The surface this antibody Fv covers is mostly helical, with loops alongside that include the N-terminal stretch of the target chain. The target is a putative nucleotidyltransferase substrate binding domain-containing protein from Actinomycetes, and the sequence may be just one domain of it.

Target sequence: MEHSGEHRGRLDLKAGGLVPIASLGRWIAVVSGDDRGSTVTRLRRGEQAGLLTVDETETLVRAFEYVYGLVLGREIEAIRAGDTAATTWIAPNQLDTLTRRYLREAFRAVAEVQNRLDGEWVARLS

Starting binder: VH: QVQLVQSGAEVKKPGASVKVSCKASGYTFTDFYINWMRQAPGQGLEWMGWIDTGSGDTTYADKFQGRVTFTLDTSISTAYMELSRLRSDDTAVYYCARSRKNPLSLAFTYWGQGTLVTVSS VL: DVVMTQSPLSLPVTLGQPASISCRSSQSVLLNGLLDLLHWYLQKPGQSPQLLIYLESSRFSGVPDRFSGSGSGTDFTLKISRVEAEDVGVYYCMQTVELPPTFGQGTKLEIK

A model of the two together, with the target as the first chain:
């Protein structure tokens, strides 16, 4: 994906946050042969299977739930305002310091877990 | 286990074209970008562009726009880079490399072994 | 284009001693106020580049913990706590905050 000029300087919470975490859950479901449940359930299953550490799982679940709440809240606000153009783009400087810190922690954790799993001998289905 | 294997070295004359292949294995090919870089002898690295392996969308660096074309054969998990109207200063090692499509994680995580293209009269 | 400037360009180091490489960008590489999209690669002699550090300080899989990255915004540092023979090669920083991605000119690390 090129850096879109349409949303330059803004963050797409769904594409930048939710989708990467859900993709990890989906990968876990494929590797474990058990595709049941939500993203959170899949991440917890990954922990039990030794694919994620306890700390990795806690961080990812907390981040997913937090970002999900932000996205849902914005979609509800858009519906109430009659805005049919769904938007999950946020300028990060419009967020409070704590929210920015949680998002940073979440996005780094996703990148670190994805790259760790790619580098290990555990096979990925392709 | 992630592997990118490139085609062999090429010797070309000025004015010709070269097509370098990059065959991926060990991951879901269509989930990632394939980037192309080159490195002239004794020089640093230069990005030439990327291709979205899922959509086929390409982005070319301005320097190469009009001379480079990226294509795919997803059935064999292979990306191609074709550089036309070759000049002697196109002599370089050409690399492919994988990056994720997440805008917050665009590092080139795995690289091909490189393909030397020599352009000489 | 974002210009990446490395120093030093040549870095002779005694085995077992620390090494430090600086990378400066012509503009901030901090994406959306969250993450510095600054990455480090090592190109060992005769090899393709390999990722060492991504997102400023995250170590790629298999990279020894003697490698560390730090910095923010426009000024970044790669440190090797104790240089080993296999660390010889050319180190590149790279930004991915804007297209085109751009590399520093390289720092050649040698033993001596």
């Amino acid at each position: 994906m090129e850096h879109s000029g349409e949303h330059r300087g803004r963050l797409d919470l769904k594409a930048g946050g939710l989708v990467p975490i859900a993709s990890l859950g989906r990968w876990i479901a494929v590797v474990s042969g058990d595709d049941r449940g939500s993203t959170v359930t899949r991440l917890r299953r990954g922990e039990q299977a030794g694919l994620l550490t306890v700390d990795e799982t806690e961080t990812l679940v907390r981040a997913f739930e937090y970002v999900y709440g932000l996205v849902l809240g914005r979609e509800i606000e858009a519906i109430r305002a009659g805005d049919t153009a769904a938007t999950t783009w946020i300028a990060p400087n419009q967020l409070d310091t704590l929210t920015r810190r949680y998002l940073r922690e979440a996005f780094r954790a996703v990148a670190e877990v994805q790259n760790r799993l790619d580098g290990e001998w555990v096979a990925r289905l392709s | 286990q992630v592997q990118l294997v490139q085609s062999g070295a090429e010797v070309k004359k000025p004015g010709a074209s070269v097509k370098v292949s990059c065959k991926a294995s060990g991951y879901t090919f269509t989930d990632f970008y394939i980037n192309w870089m080159r490195q002239a002898p004794g020089q640093g690295l230069e990005w030439m562009g990327w291709i979205d392996t899922g959509s086929g969308d390409t982005t070319y660096a301005d320097k190469f726009q009009g001379r480079v074309t990226f294509t795919l054969d997803t059935s064999i998990s292979t990306a191609y880079m074709e550089l036309s109207r070759l000049r002697s200063d196109d002599t370089a090692v050409y690399y492919c490399a994988r990056s994720r499509k997440n805008p917050l994680s665009l590092a080139f995580t795995y690289w091909g072994q490189g393909t030397l293209v020599t352009v000489s009269s | 284009d974002v210009v990446m400037t490395q120093s030093p360009l040549s870095l002779p180091v005694t085995l077992g001693q620390p090494a430090s490489i600086s990378c400066r960008s012509s503009q901030s590489v901090l994406l959306n106020g969250l993450l510095d999209l600054l990455h480090w690669y090592l190109q060992k002699p005769g090899q393709s580049p390999q990722l060492l550090i991504y997102l400023e300080s995250s170590r790629f899989s298999g990279v020894p913990d003697r490698f560390s990255g730090s910095g923010s915004g426009t000024d970044f540092t790669l440190k090797i706590s104790r240089v080993e023979a296999e660390d010889v090669g050319v180190y590149y920083c790279m930004q991915t905050v804007e297209l085109p991605p751009t590399f520093g000119q390289g720092t050649k690390l040698e033993i001596k």

All structures and outcomes here are computed predictions, with no experimental check. Binder residues carry a VH or VL label, and numbering runs sequentially along each chain rather than following an antibody scheme.

## Mutant 1: VL Y54L

Introducing VL Y54L is predicted to lower binding. This framework tyrosine, just ahead of CDR-L2, lies against target A111, E112 and N115 and hydrogen bonds to the asparagine. With leucine there is no reliable model of the complex, so I can only infer that the broad ring and its hydroxyl are missed. The tyrosine stays.

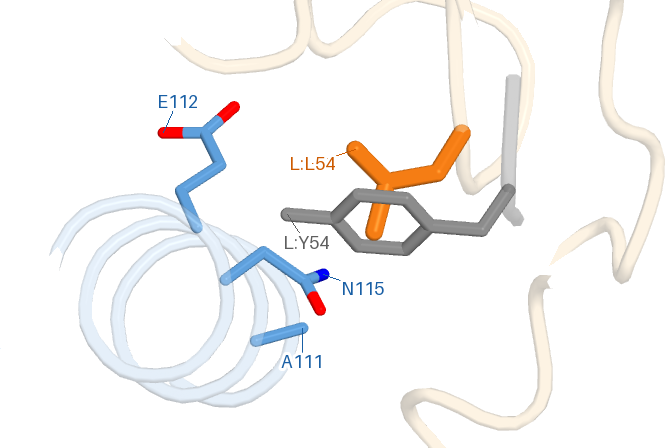
VL Y54L, with the old side chain in gray, the new one in orange, and target A111, E112 and N115 in blue. These views use one predicted model apiece and draw its polar contacts as dashes; the text follows the consensus of the predictions, so the two can differ.

## Mutant 2: VL N32A

Assuming the binder acquires VL N32A, the complex is expected to be far more stable. In CDR-L1, the asparagine hydrogen bonds to the backbone of target R10 and touches target R10, L11 and P92. Alanine instead makes a backbone-to-backbone hydrogen bond with target G9 and rests against target R10 and I90.

CDR-H3 responds too: VH N102 gains a hydrogen bond to target Q114, and VH P103 and VH L104 reach target L11. The smaller side chain probably lets both loops settle more closely. This becomes the best design so far.

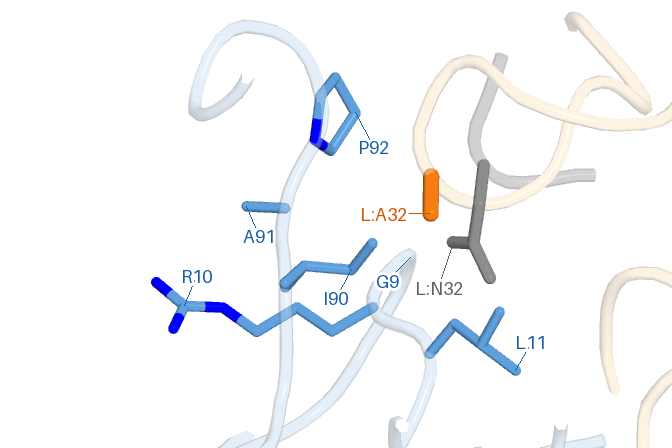
VL N32A beside target G9, R10, L11, I90 and P92.

## Mutant 3: VH N102L

The change is VH N102L, and the predicted outcome is a steep decline in binding. This CDR-H3 asparagine sits against target P20 and hydrogen bonds to target Q114. Leucine is similar in size but cannot make side-chain hydrogen bonds, which suggests the spot suits a compact polar group. The mutant cannot be placed with confidence, so the cause is uncertain, and asparagine is kept.

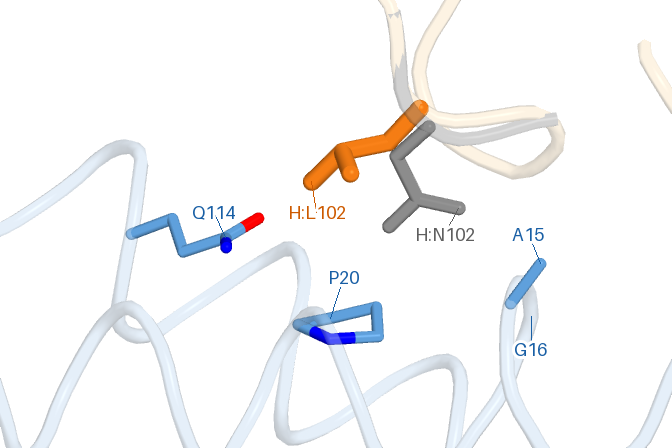
VH N102L with target A15, G16, P20 and Q114.

## Mutant 4: VL L35Y

The VL L35Y mutant is modelled to engage the target less strongly than the best design so far. The CDR-L1 leucine nestles among target R104, F107 and R108, where the aromatic ring and arginine stems offer a greasy surface. With tyrosine, the binder docks differently and this residue meets target L72 and I76 instead. The larger ring may not fit the original niche, and leucine remains.

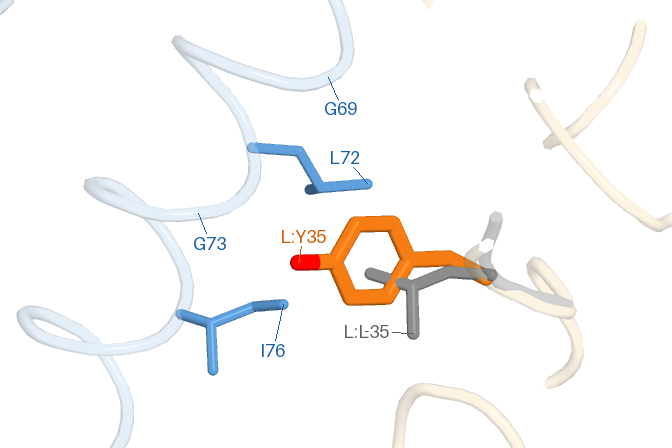
VL L35Y near target L72 and I76, with the old binder laid onto the new pose.

## Mutant 5: VL L55Y

Against the best design so far, VL L55Y likely loses by a wide margin on predicted binding. The CDR-L2 leucine hydrogen bonds to target R108 through its backbone, which tyrosine could in principle do too. Yet no trustworthy bound arrangement emerges. My guess is that the bulky ring crowds the loop or the facing helix. The change is dropped.

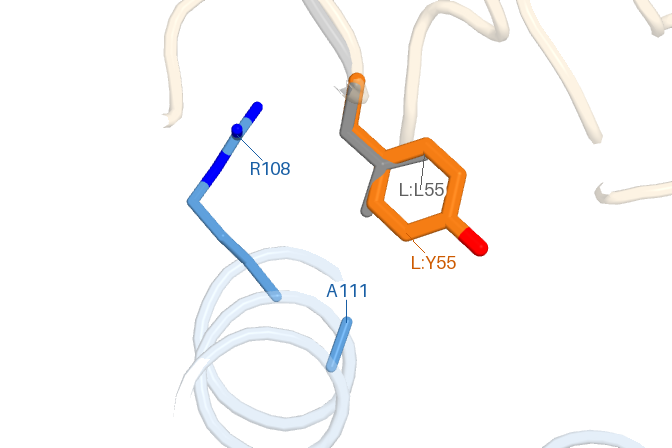
VL L55Y laid onto the earlier design's pose, with target R108 and A111.

## Mutant 6: VH P103A

The prediction for VH P103A reads as probably a worse binder. Proline in CDR-H3 covers target L11, A15 and G16, whereas alanine contacts target M1. Elsewhere, VH N102 loses its hydrogen bond to target Q114, VH L104 leaves target L11, and VH W50 leaves target M1, although VL A32 picks up target P92. Proline plausibly supplies both packing and a backbone shape that positions its neighbours, and it is retained.

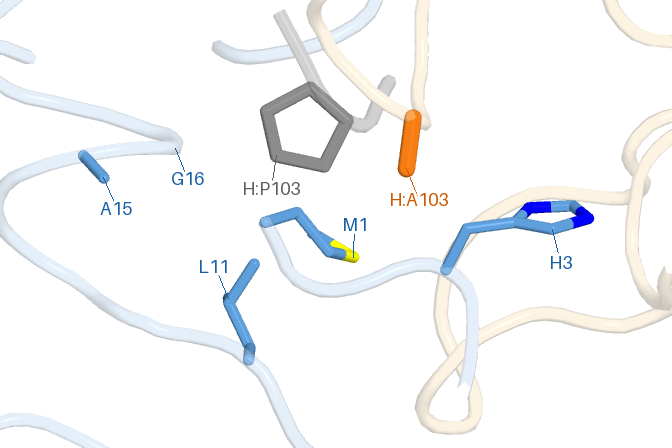
VH P103A with target M1, L11, A15 and G16.

## Mutant 7: VH R100G

Introducing VH R100G is expected to weaken binding. This CDR-H3 arginine forms a salt bridge with target D118 and lies along target Q114, hydrogen bonding to its backbone. Glycine holds no lasting contact. The bond from VH N102 to target Q114 also goes, and VH P103 lifts off target A15 and G16. Losing the charged anchor, perhaps together with glycine's flexibility, seems to loosen the loop. Arginine stays.

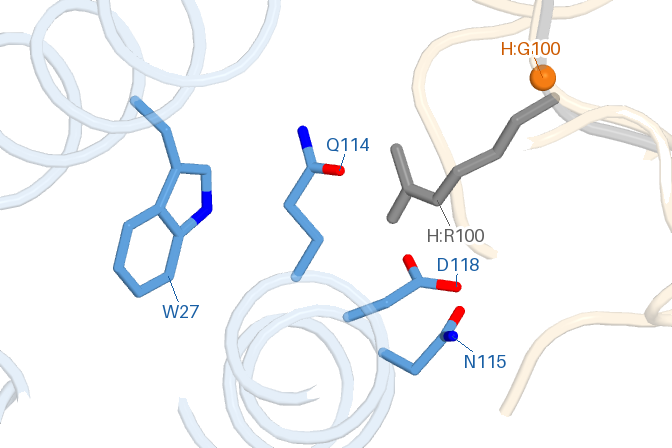
VH R100G with target W27, Q114, N115 and D118.

## Mutant 8: VH A107E

If the binder takes on VH A107E, the computed complex is more stable. Alanine at this CDR-H3 position has no consistent target contact, while glutamate reaches far enough to hydrogen bond with target N115, whose amide is a natural donor for a carboxylate. That apparently outweighs the packing lost between VH P103 and target L11, and between VL T96 and target M1. The best design so far is now VL N32A + VH A107E.

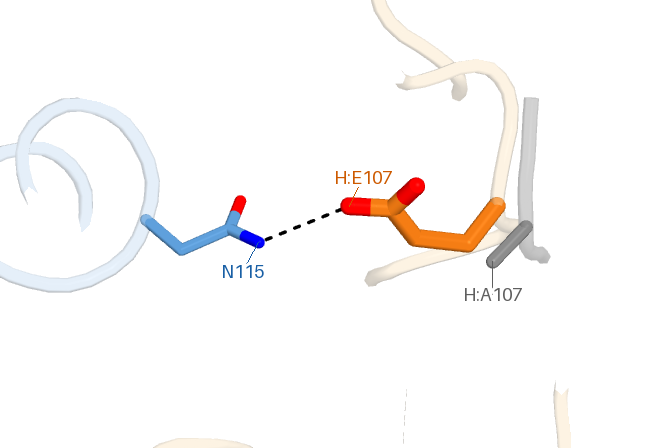
VH A107E next to target N115.

## Mutant 9: VL E98Q

Make the change VL E98Q, and predicted binding is about the same. The CDR-L3 glutamate has a salt bridge with target R8, whereas glutamine only grazes target M1, E2 and R8. Meanwhile, VL P101 gains contact with target M1. That may compensate, or the salt bridge may be worth little, as is common for pairs exposed to water. Glutamate is carried forward.

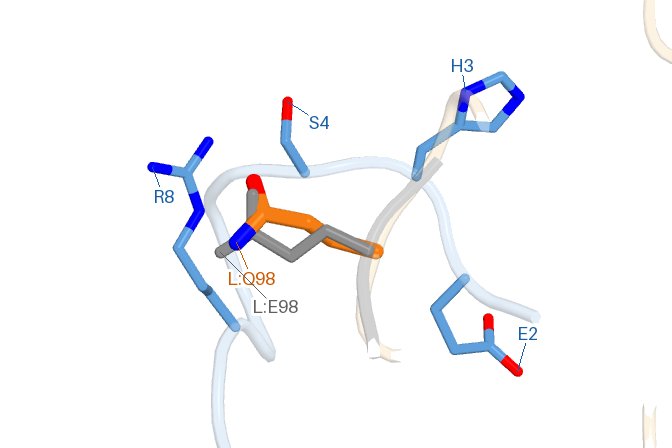
VL E98Q with target E2, H3, S4 and R8.

## Mutant 10: VL V97Y

The VL V97Y mutant is predicted to hold the target less strongly than the best design so far. Valine here in CDR-L3 makes no persistent contact with the target, and tyrosine adds one with target G9. The contacts do not explain the decline, though the ring could be awkward to accommodate. Valine is kept.

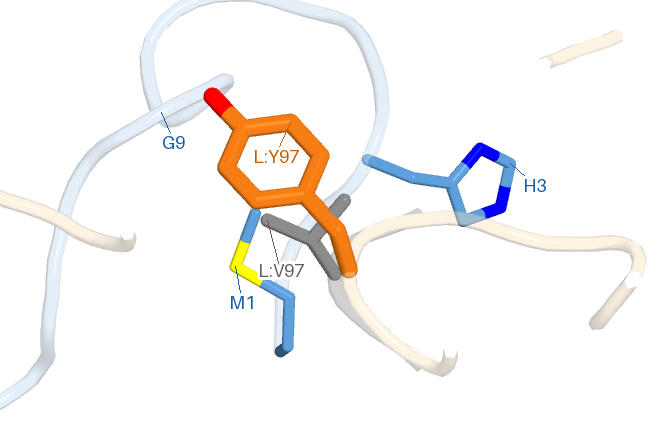
VL V97Y with target M1, H3 and G9.

## Mutant 11: VL V97Q

Set against the best design so far, VL V97Q likely ties on modelled binding. Where valine has no settled contact, glutamine just brushes target M1 and G9. A slimmer, more flexible side chain may be easier to house than tyrosine while still adding nothing useful. The change is not adopted.

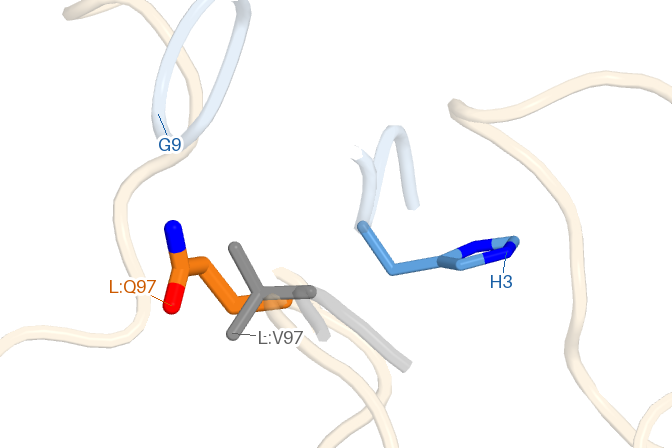
VL V97Q with target H3 and G9.

## Mutant 12: VH R100P

The computed verdict on VH R100P is probably a much worse binder. Arginine's salt bridge to target D118, its hydrogen bond to the backbone of target Q114 and its packing against both are at stake, and the proline mutant yields no dependable docking. Like glycine, proline removes the charge. It also restricts the backbone, which may account for the larger penalty. Arginine remains.

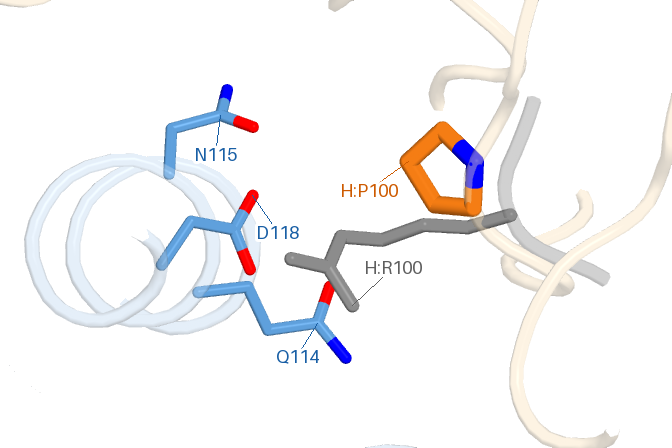
VH R100P with target Q114, N115 and D118.

## Mutant 13: VL S57E

Introducing VL S57E is predicted to raise binding. The CDR-L2 serine hydrogen bonds to target R108, while glutamate lies against that arginine and forms a salt bridge with it. VL E56 already pairs with the same residue, so the gain plausibly comes from extra charge complementarity and contact surface. The change joins the best design so far.

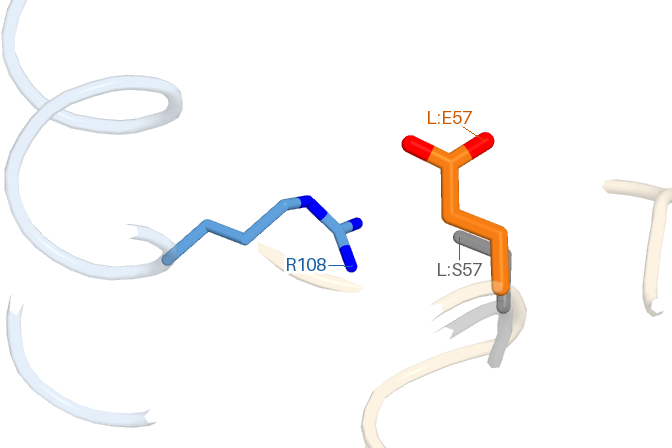
VL S57E next to target R108.

## Mutant 14: VL L55V

Assuming the binder acquires VL L55V, the complex is expected to be about as stable as before. Valine preserves the backbone hydrogen bond to target R108, and VL L99 loses contact with target H3 at no evident cost. Taken with the tyrosine result, this suggests the position works through its backbone and accepts a modest aliphatic side chain. Leucine stays.

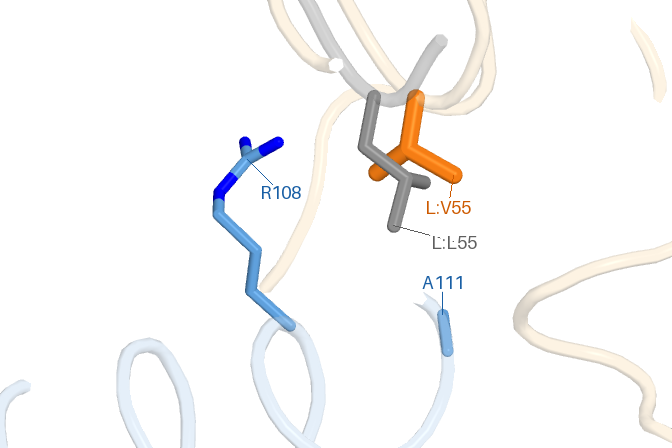
VL L55V with target R108 and A111.

## What this target wants

The best design overall is VL N32A + VH A107E + VL S57E, predicted to bind far better than the start and with a confidently modelled interface.

Final binder: VH: QVQLVQSGAEVKKPGASVKVSCKASGYTFTDFYINWMRQAPGQGLEWMGWIDTGSGDTTYADKFQGRVTFTLDTSISTAYMELSRLRSDDTAVYYCARSRKNPLSLEFTYWGQGTLVTVSS VL: DVVMTQSPLSLPVTLGQPASISCRSSQSVLLAGLLDLLHWYLQKPGQSPQLLIYLEESRFSGVPDRFSGSGSGTDFTLKISRVEAEDVGVYYCMQTVELPPTFGQGTKLEIK

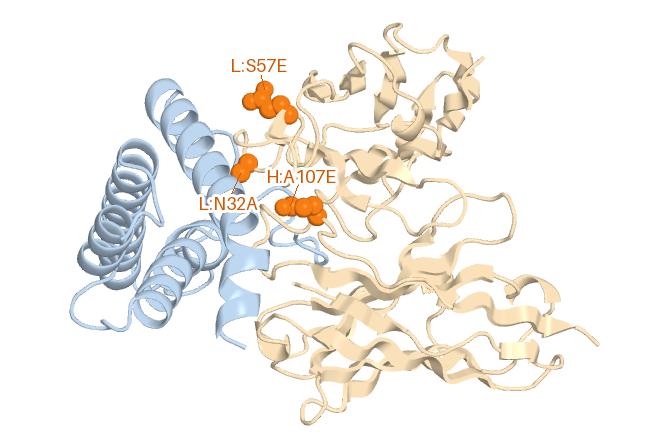
The whole final complex, with the target in pale blue, the binder in pale orange and the side chains that differ from the start as orange spheres.

Along the target helix from R104 to D118, the predictions favor matching each patch with its own chemistry. That means leucine at VL 35 against target F107 and the arginine stems, glutamates at VL 56 and 57 for target R108, tyrosine at VL 54 and glutamate at VH 107 around target N115, and arginine at VH 100 for target D118.

Near target G9 to P20, they favor compact residues: alanine at VL 32, asparagine at VH 102 and proline at VH 103. There is some latitude for glutamine at VL 97 or 98 and for valine at VL 55. The predictions argue against tyrosine at VL 35, 55 or 97, leucine at VL 54 or VH 102, and removing the arginine anchor at VH 100 or the proline at VH 103.